Student: The target is a four helix bundle protein from an unclassified Prevotella, possibly a single domain of it: MQERRENVIVKKSEKFADRIIKMCKYLSKKKTGDKDMINQIYRSGTSVGANVAESQYAQSRADFLTKMTIALKEANETHYWLGRLNSCGILTEKEYESINIDSEEIIKLLTSITGTVKNG

The starting binder is this nanobody: QVQLVESGGGLVQAGGSLRLSCAASGYTITTQISGWFRQAPGKEREGVAAMLPFTGTTLYADSVKGRFTISRDKGKNTVYLQMDSLKPEDTATYYCAALSTSRGYDYHLQWGQGTQVTVSS

Predicted starting complex, target first:
């Protein structure tokens, strides 16, 4: 049961990466807004899952914590950009609410994981 | 030198309230992910509340939703936890934590030393 949070974050971060990829493709097709902003959220949103995946091969608790903390930072950046896309009218409120629920759940899980792993 | 200092803990009757403070020095806490954790004797440390920078979005553990409120004061570089309708099961050491703003790439959670909250029935 101790590993349930870590198993959940692996699965959710993979699905979140997929959602970010699809969202960025959708936004690019609409030719909406700032190409650089779309690229930034693509990088940060997929980096969450990449760092979570890399943590599964960590050689130490310190390395694991480092990877999970980077994932948390990337999730927070993605959350910020999602909010900006909504506030600028690039995402509808319904689109934003759907993906933002996922981003906040990921942040909650990563905060819990990074806060319960002791430096050691 | 980065430090987080908690205050405001103590003994309180069930149904009462306490306000915890976390003052930061050595970096700006209110621009980072920050929050509160707690650990009761014999239990795993658990997240209680978190605040996202920039947007100020707040997240809570289900066990404290509606009773606890995290907030911040940018001018005082301080994060607060208002705890209302306290229950004996809220008894724990409460820790402030924030994502470090350390130079370069070195991200980690910075921790305070903790403040005891005891809720008597």
């Amino acid at each position: 049961m101790q590993e349930r949070r870590e198993n959940v974050i692996v699965k959710k971060s993979e699905k979140f990466a997929d959602r970010i990829i699809k969202m960025c493709k959708y936004l690019s097709k609409k030719k909406t807004g700032d190409k650089d902003m779309i690229n930034q959220i693509y990088r940060s949103g997929t980096s969450v899952g990449a760092n979570v995946a890399e943590s599964q091969y960590a050689q130490s608790r310190a390395d694991f914590l480092t990877k999970m903390t980077i994932a948390l930072k990337e999730a927070n950046e993605t959350h910020y950009w999602l909010g900006r896309l909504n506030s600028c009218g690039i995402l509808t409120e319904k689109e934003y609410e759907s993906i933002n629920i996922d981003s906040e759940e990921i942040i909650k899980l990563l905060t819990s994981i990074t806060g319960t792993v002791k430096n050691g | 030198q980065v430090q987080l200092v908690e205050s405001g803990g103590g003994l309180v009757q069930a149904g009462g309230s306490l306000r915890l403070s976390c003052a930061a020095s050595g970096y700006t806490i209110t621009t980072q992910i920050s929050g509160w954790f707690r650990q009761a004797p014999g239990k795993e440390r658990e997240g209680v509340a978190a605040m996202l920078p920039f947007t100020g979005t707040t997240l809570y553990a289900d066990s404290v939703k509606g009773r606890f409120t995290i907030s911040r004061d940018k001018g005082k570089n301080t994060v607060y936890l208002q705890m209302d309708s306290l229950k004996p099961e809220d008894t724990a050491t409460y820790y402030c934590a924030a994502l470090s703003t350390s130079r370069g790439y070195d991200y980690h959670l910075q921790w305070g030393q903790g403040t005891q909250v005891t809720v008597s029935s």

Where do they meet?

Tutor: On a helical face of the target. The binder's CDR2 lies against target Asn76, His79, Tyr80, Glu104, Ile107 and Lys108. CDR1 meets target Leu72, CDR3 reaches target Lys73 and Thr114, and the framework covers target Thr111 and Gly115. Numbering is sequential along each chain, not an antibody scheme. Every structure, gain and loss here is computed, not measured.

Student: Round one pairs the mutations F54L and T57R. What happens?

Tutor: Predicted binding is much weaker than for the starting design. Binder Phe54 originally rests on target Tyr80, while binder Thr57 only grazes target His79 and Glu104. The variant cannot be placed reliably. Losing the aromatic pairing or adding a long, charged arginine could be responsible.

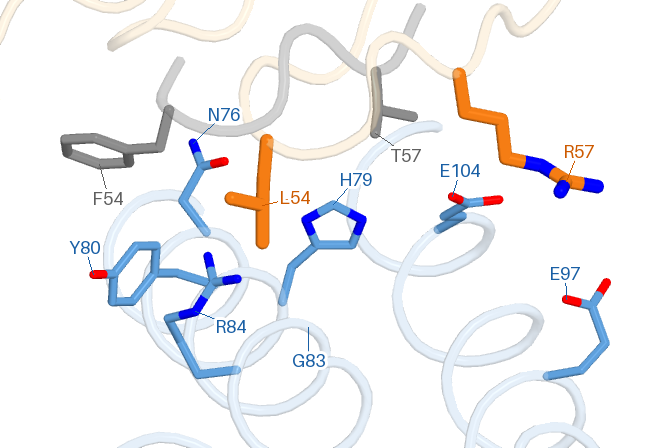
F54L and T57R near target His79, Tyr80 and Glu104, with old side chains gray, new ones orange and target residues blue. Dashes in these pictures mark polar contacts in a single prediction; the text follows the consensus of the predictions, so the two can differ.

Student: What about L52Y with Y107R?

Tutor: The predicted effect is strongly negative. Binder Leu52 sits against target His79 and Ile107, and binder Tyr107 against target Lys73. No dependable arrangement emerges afterward. Tyrosine may crowd the leucine's space, and arginine may repel the lysine, but the effects cannot be separated.

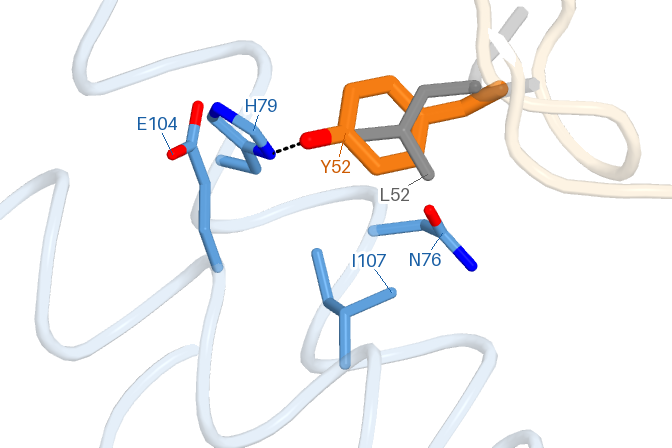
L52Y beside target His79 and Ile107.

Student: And I33R alone?

Tutor: It is predicted to impair binding severely. Binder Ile33, in CDR1, makes a hydrophobic contact with target Leu72. Where the arginine would lie is uncertain, but a long, charged side chain probably suits that nonpolar neighbor poorly.

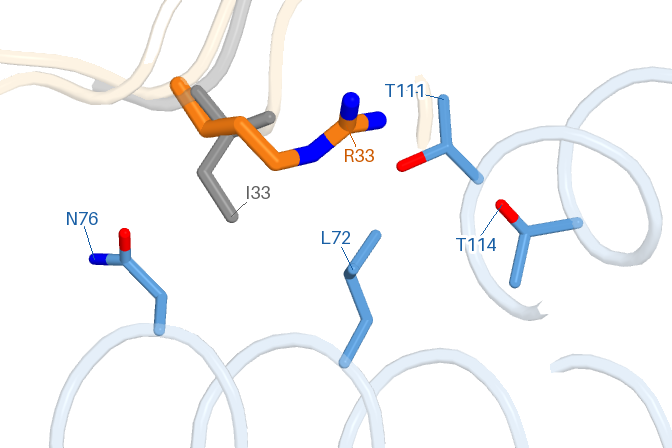
I33R overlaid on the earlier pose, near target Leu72, Asn76 and Thr111.

Student: How does I33Y with L52R fare?

Tutor: This is expected to be a far weaker binder. It replaces the aliphatic side chains touching target Leu72, His79 and Ile107, and its position on the target becomes unclear. Extra bulk or polarity at either site could be the cause.

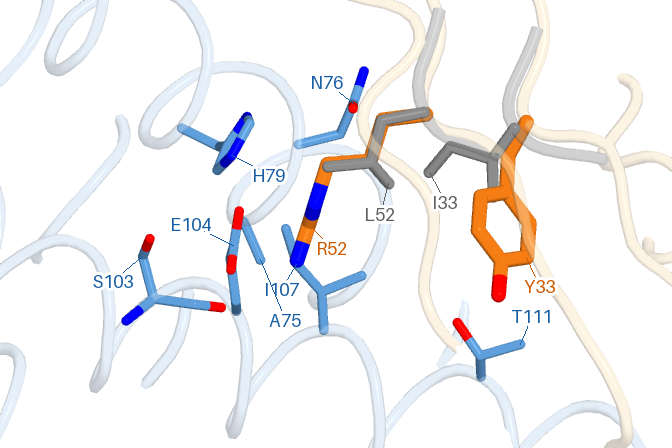
I33Y and L52R overlaid on the earlier pose, near target Asn76, His79 and Ile107.

Student: Round five combines I33H and L59Y. What is the result?

Tutor: The pair is predicted to be highly deleterious. Besides changing the contact with target Leu72, it replaces binder Leu59, which nestles among target Glu104, Ile107 and Lys108. Leucine can pack along the carbon stems of charged residues, and a rigid ring may fit less well, though no trustworthy structure confirms this.

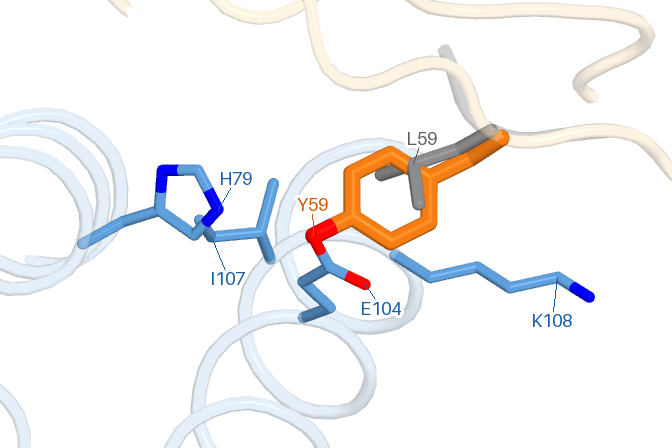
L59Y overlaid on the earlier pose, beside target Glu104, Ile107 and Lys108.

Student: What does P53E do?

Tutor: Predicted binding is weaker, though the drop is smaller than in earlier rounds. Binder Pro53 lies against target Asn76, and the glutamate's contacts are unresolved. Proline restricts the backbone, so it may help hold CDR2 in shape.

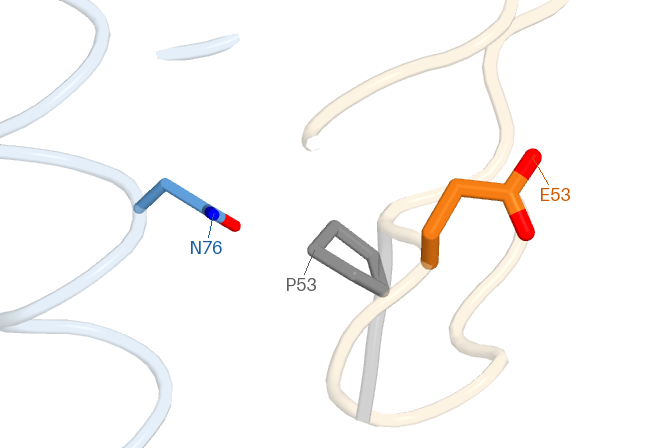
P53E beside target Asn76.

Student: And I33Y together with P53Q?

Tutor: They have a large negative predicted effect. The original residues touch target Leu72 and Asn76, whereas the variant has no convincing placement. Crowding in CDR1 and a loosened CDR2 are both plausible.

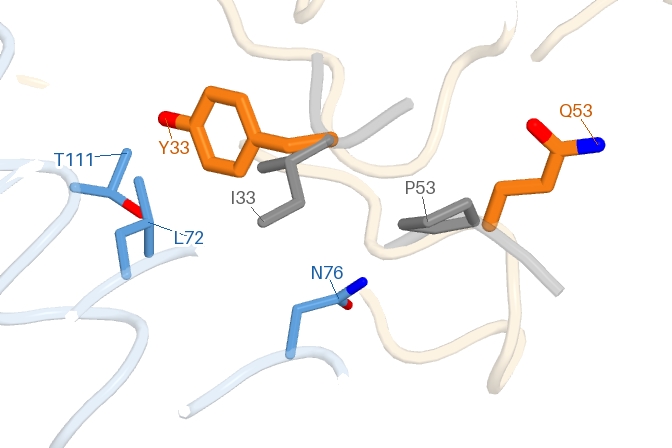
I33Y and P53Q overlaid on the earlier pose, near target Leu72, Asn76 and Thr111.

Student: What comes of T31D with H108G?

Tutor: Predicted binding is far weaker. Binder Thr31 has no stable target contact, and binder His108 only brushes target Thr69. With the variant's placement uncertain too, the contacts do not explain the loss.

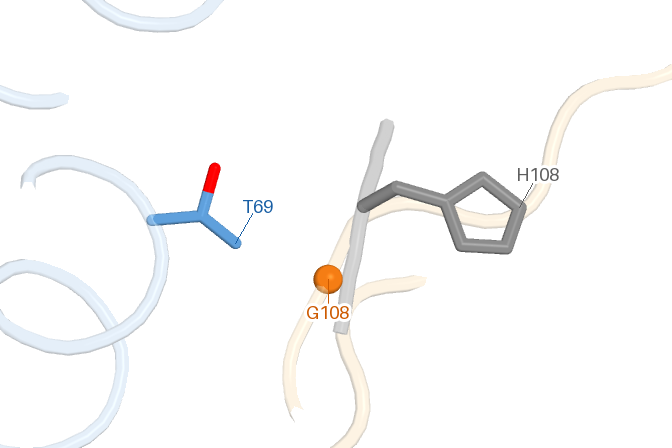
H108G beside target Thr69.

Student: How about Y107D by itself?

Tutor: It is predicted to be strongly deleterious. The binder loses the ring that leans on target Lys73. Aspartate could in principle pair with that lysine, but no reliable complex shows it doing so. A nearby opposite charge is no guarantee of a gain.

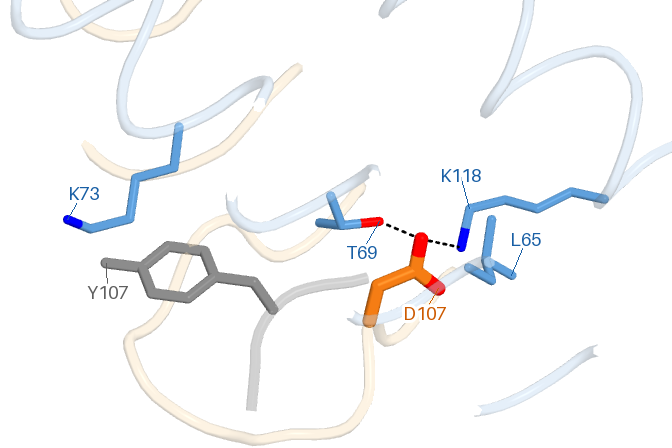
Y107D with target Leu65, Thr69, Lys73 and Lys118.

Student: Round ten brings L52K and T57L. What follows?

Tutor: A much weaker binder is expected. Binder position 57 starts with only glancing contacts, whereas Leu52 fits against target His79 and Ile107. The new contacts are unknown. Tyrosine, arginine and lysine at 52 all accompany large losses, suggesting a preference for a compact nonpolar residue, although none is tested alone.

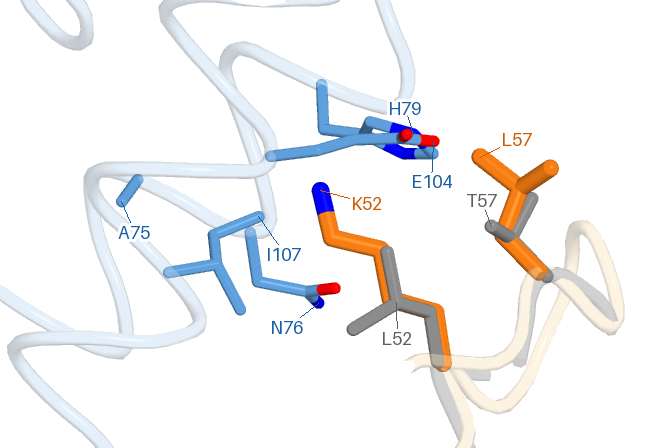
L52K and T57L overlaid on the earlier pose, near target His79, Glu104 and Ile107.

Student: What about H108Y?

Tutor: The mutation is predicted to impair binding greatly, so the starting design remains the best design so far. Binder His108 hardly reaches target Thr69, and the tyrosine variant cannot be positioned with confidence, leaving the cause unclear.

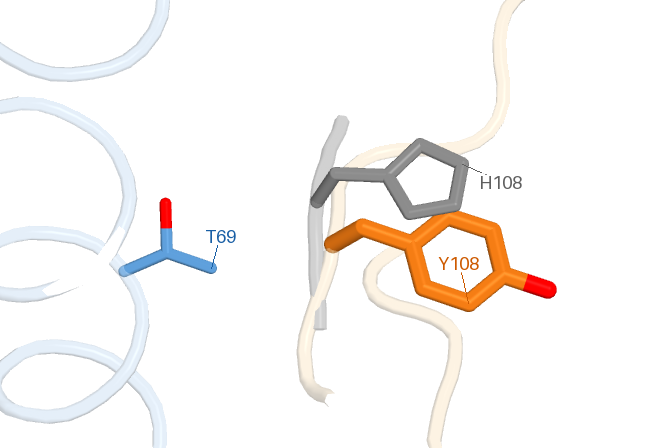
H108Y beside target Thr69.

Student: And T55Y with Y107G?

Tutor: Predicted binding is much stronger, and this becomes the best design so far. Binder Thr55 touches just target His79, while Tyr55 spreads across target His79, Tyr80 and Gly83 and hydrogen bonds to the Tyr80 backbone. Target Gly83 has no side chain, which probably leaves room for a ring against the helix.

Binder Gly107 gives up the packing on target Lys73 and only skims target Thr69. Elsewhere, binder Phe54 gains contact with target Asn76, and binder Leu99 with target Leu72. The new tyrosine is an attractive explanation, but neither mutation is isolated. Both carry forward.

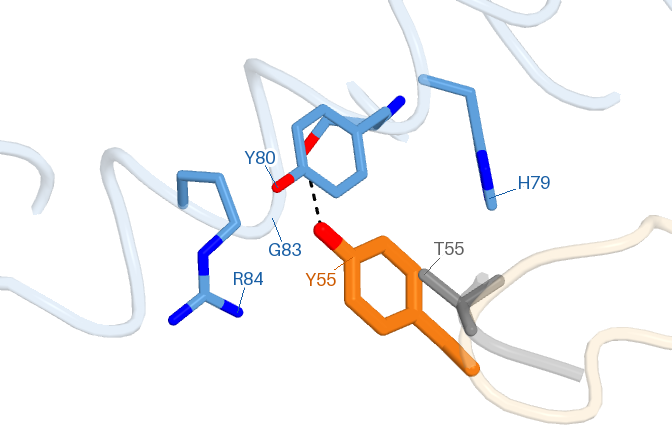
T55Y with target His79, Tyr80, Gly83 and Arg84.

Student: What does adding G104D to that design do?

Tutor: It is predicted to be beneficial, and it joins the best design so far. Neither glycine nor aspartate at binder position 104 touches the target consistently. However, binder His108 now rests against target Leu65 and hydrogen bonds to target Thr66. Replacing a flexible glycine may settle CDR3 into a more suitable shape.

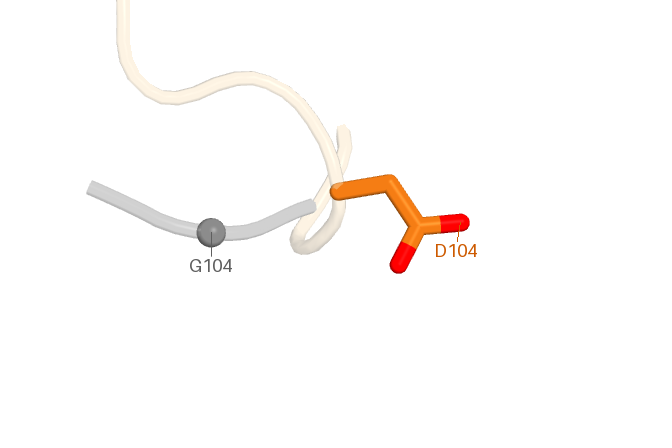
G104D in the binder, with no target residue close enough to draw.

Student: From there, what about Y55V and S100G?

Tutor: The predicted effect is sharply negative. In the best design so far, binder Tyr55 also packs against and hydrogen bonds to target Arg84, while binder Ser100 merely grazes target Lys73. The variant has no reliable placement. Valine lacks tyrosine's reach and hydroxyl, though added flexibility in CDR3 could also contribute.

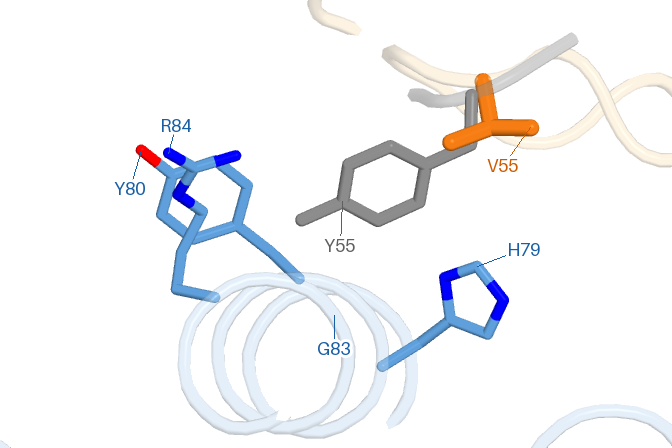
Y55V with target His79, Tyr80, Gly83 and Arg84.

Student: How does P53I do?

Tutor: It is expected to give a far weaker binder. Isoleucine scarcely touches target Asn76, where proline packs. In CDR3, the binder's Tyr105 backbone loses its hydrogen bond to target Lys73, and binder His108 loses target Leu65 and Thr66, although the binder's Gly107 backbone gains a hydrogen bond to target Thr69. As with P53E, this suggests that proline's shape matters, perhaps for seating the whole binder.

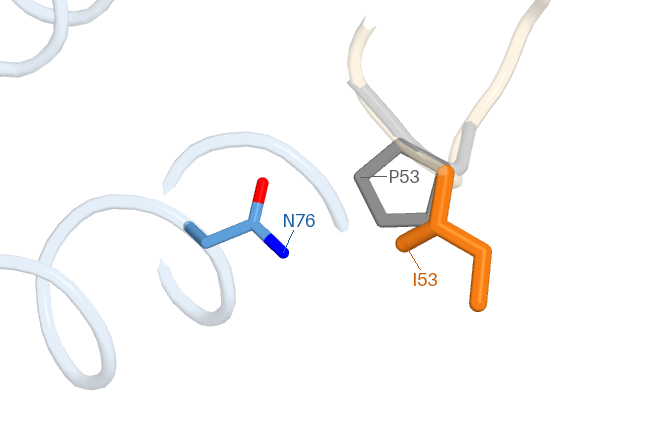
P53I beside target Asn76.

Student: And Y55G with H108G?

Tutor: Together they are predicted to impair binding severely. Binder Gly55 makes no lasting target contact, and Gly108 trades target Leu65 and Thr66 for a faint touch on Thr69. Binder Phe54 also loses target Asn76, and binder Thr57 loses target Glu104. New contacts from binder Glu44 and Arg45 to target Thr116, and from binder Leu99 to target Lys73, apparently cannot compensate.

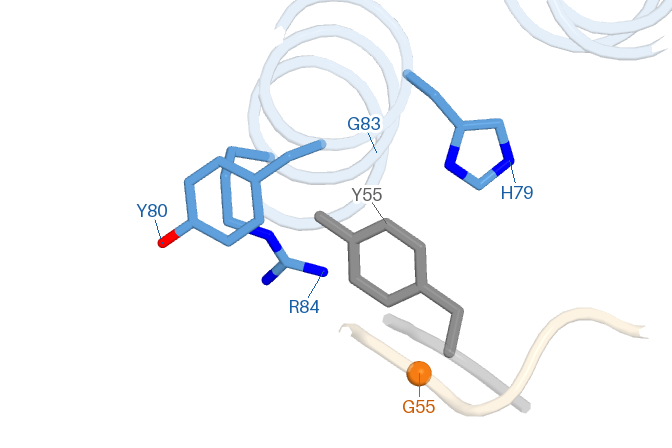
Y55G with target His79, Tyr80, Gly83 and Arg84.

Student: What does H108Y do in this newer background?

Tutor: Predicted binding is weaker than for the best design so far. Binder Tyr108 lies on target Thr69, replacing histidine's contacts with target Leu65 and Thr66. The backbone hydrogen bonds from binder Ser102 and Tyr105 to target Lys73 also disappear, so the larger ring may displace CDR3.

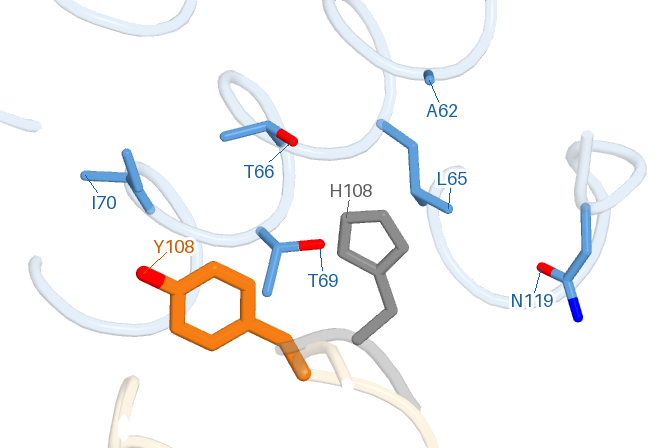
H108Y with target Leu65, Thr66 and Thr69.

Student: Which design is best overall?

Tutor: The one carrying T55Y, G104D and Y107G. Its predicted binding is much stronger than at the start, and its interface is modelled with confidence. Its sequence is: QVQLVESGGGLVQAGGSLRLSCAASGYTITTQISGWFRQAPGKEREGVAAMLPFYGTTLYADSVKGRFTISRDKGKNTVYLQMDSLKPEDTATYYCAALSTSRDYDGHLQWGQGTQVTVSS

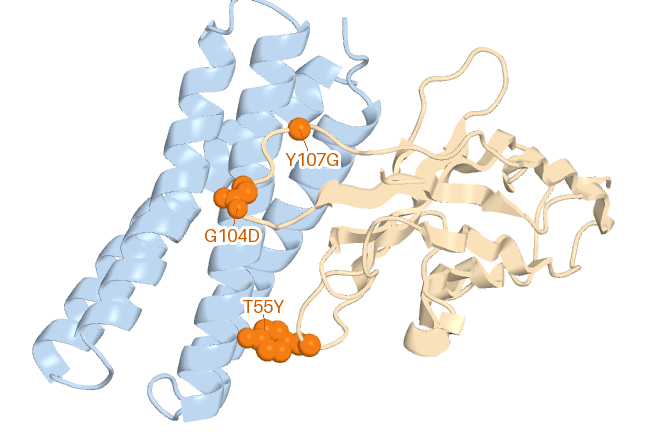
The whole final complex, with the target pale blue, the binder pale orange, and T55Y, G104D and Y107G as orange spheres.

Student: So what does this target want from a binder?

Tutor: The predictions favor a CDR2 with tyrosine at 55, covering target His79, Tyr80, Gly83 and Arg84, and proline at 53 against target Asn76. In CDR1, they favor isoleucine at 33 beside target Leu72. They also support keeping the binder's aliphatic Leu52 and Leu59 and aromatic Phe54, though that evidence, like that for Tyr55, comes from paired mutations.

In CDR3, they favor aspartate at 104, glycine at 107 alongside Tyr55, and histidine at 108 against target Leu65 and Thr66, with the loop's backbone hydrogen bonding to target Lys73. They disfavor bulky or charged replacements at binder positions 33 and 52, small residues at 55, charge at 107, tyrosine or glycine at 108, and replacing Pro53.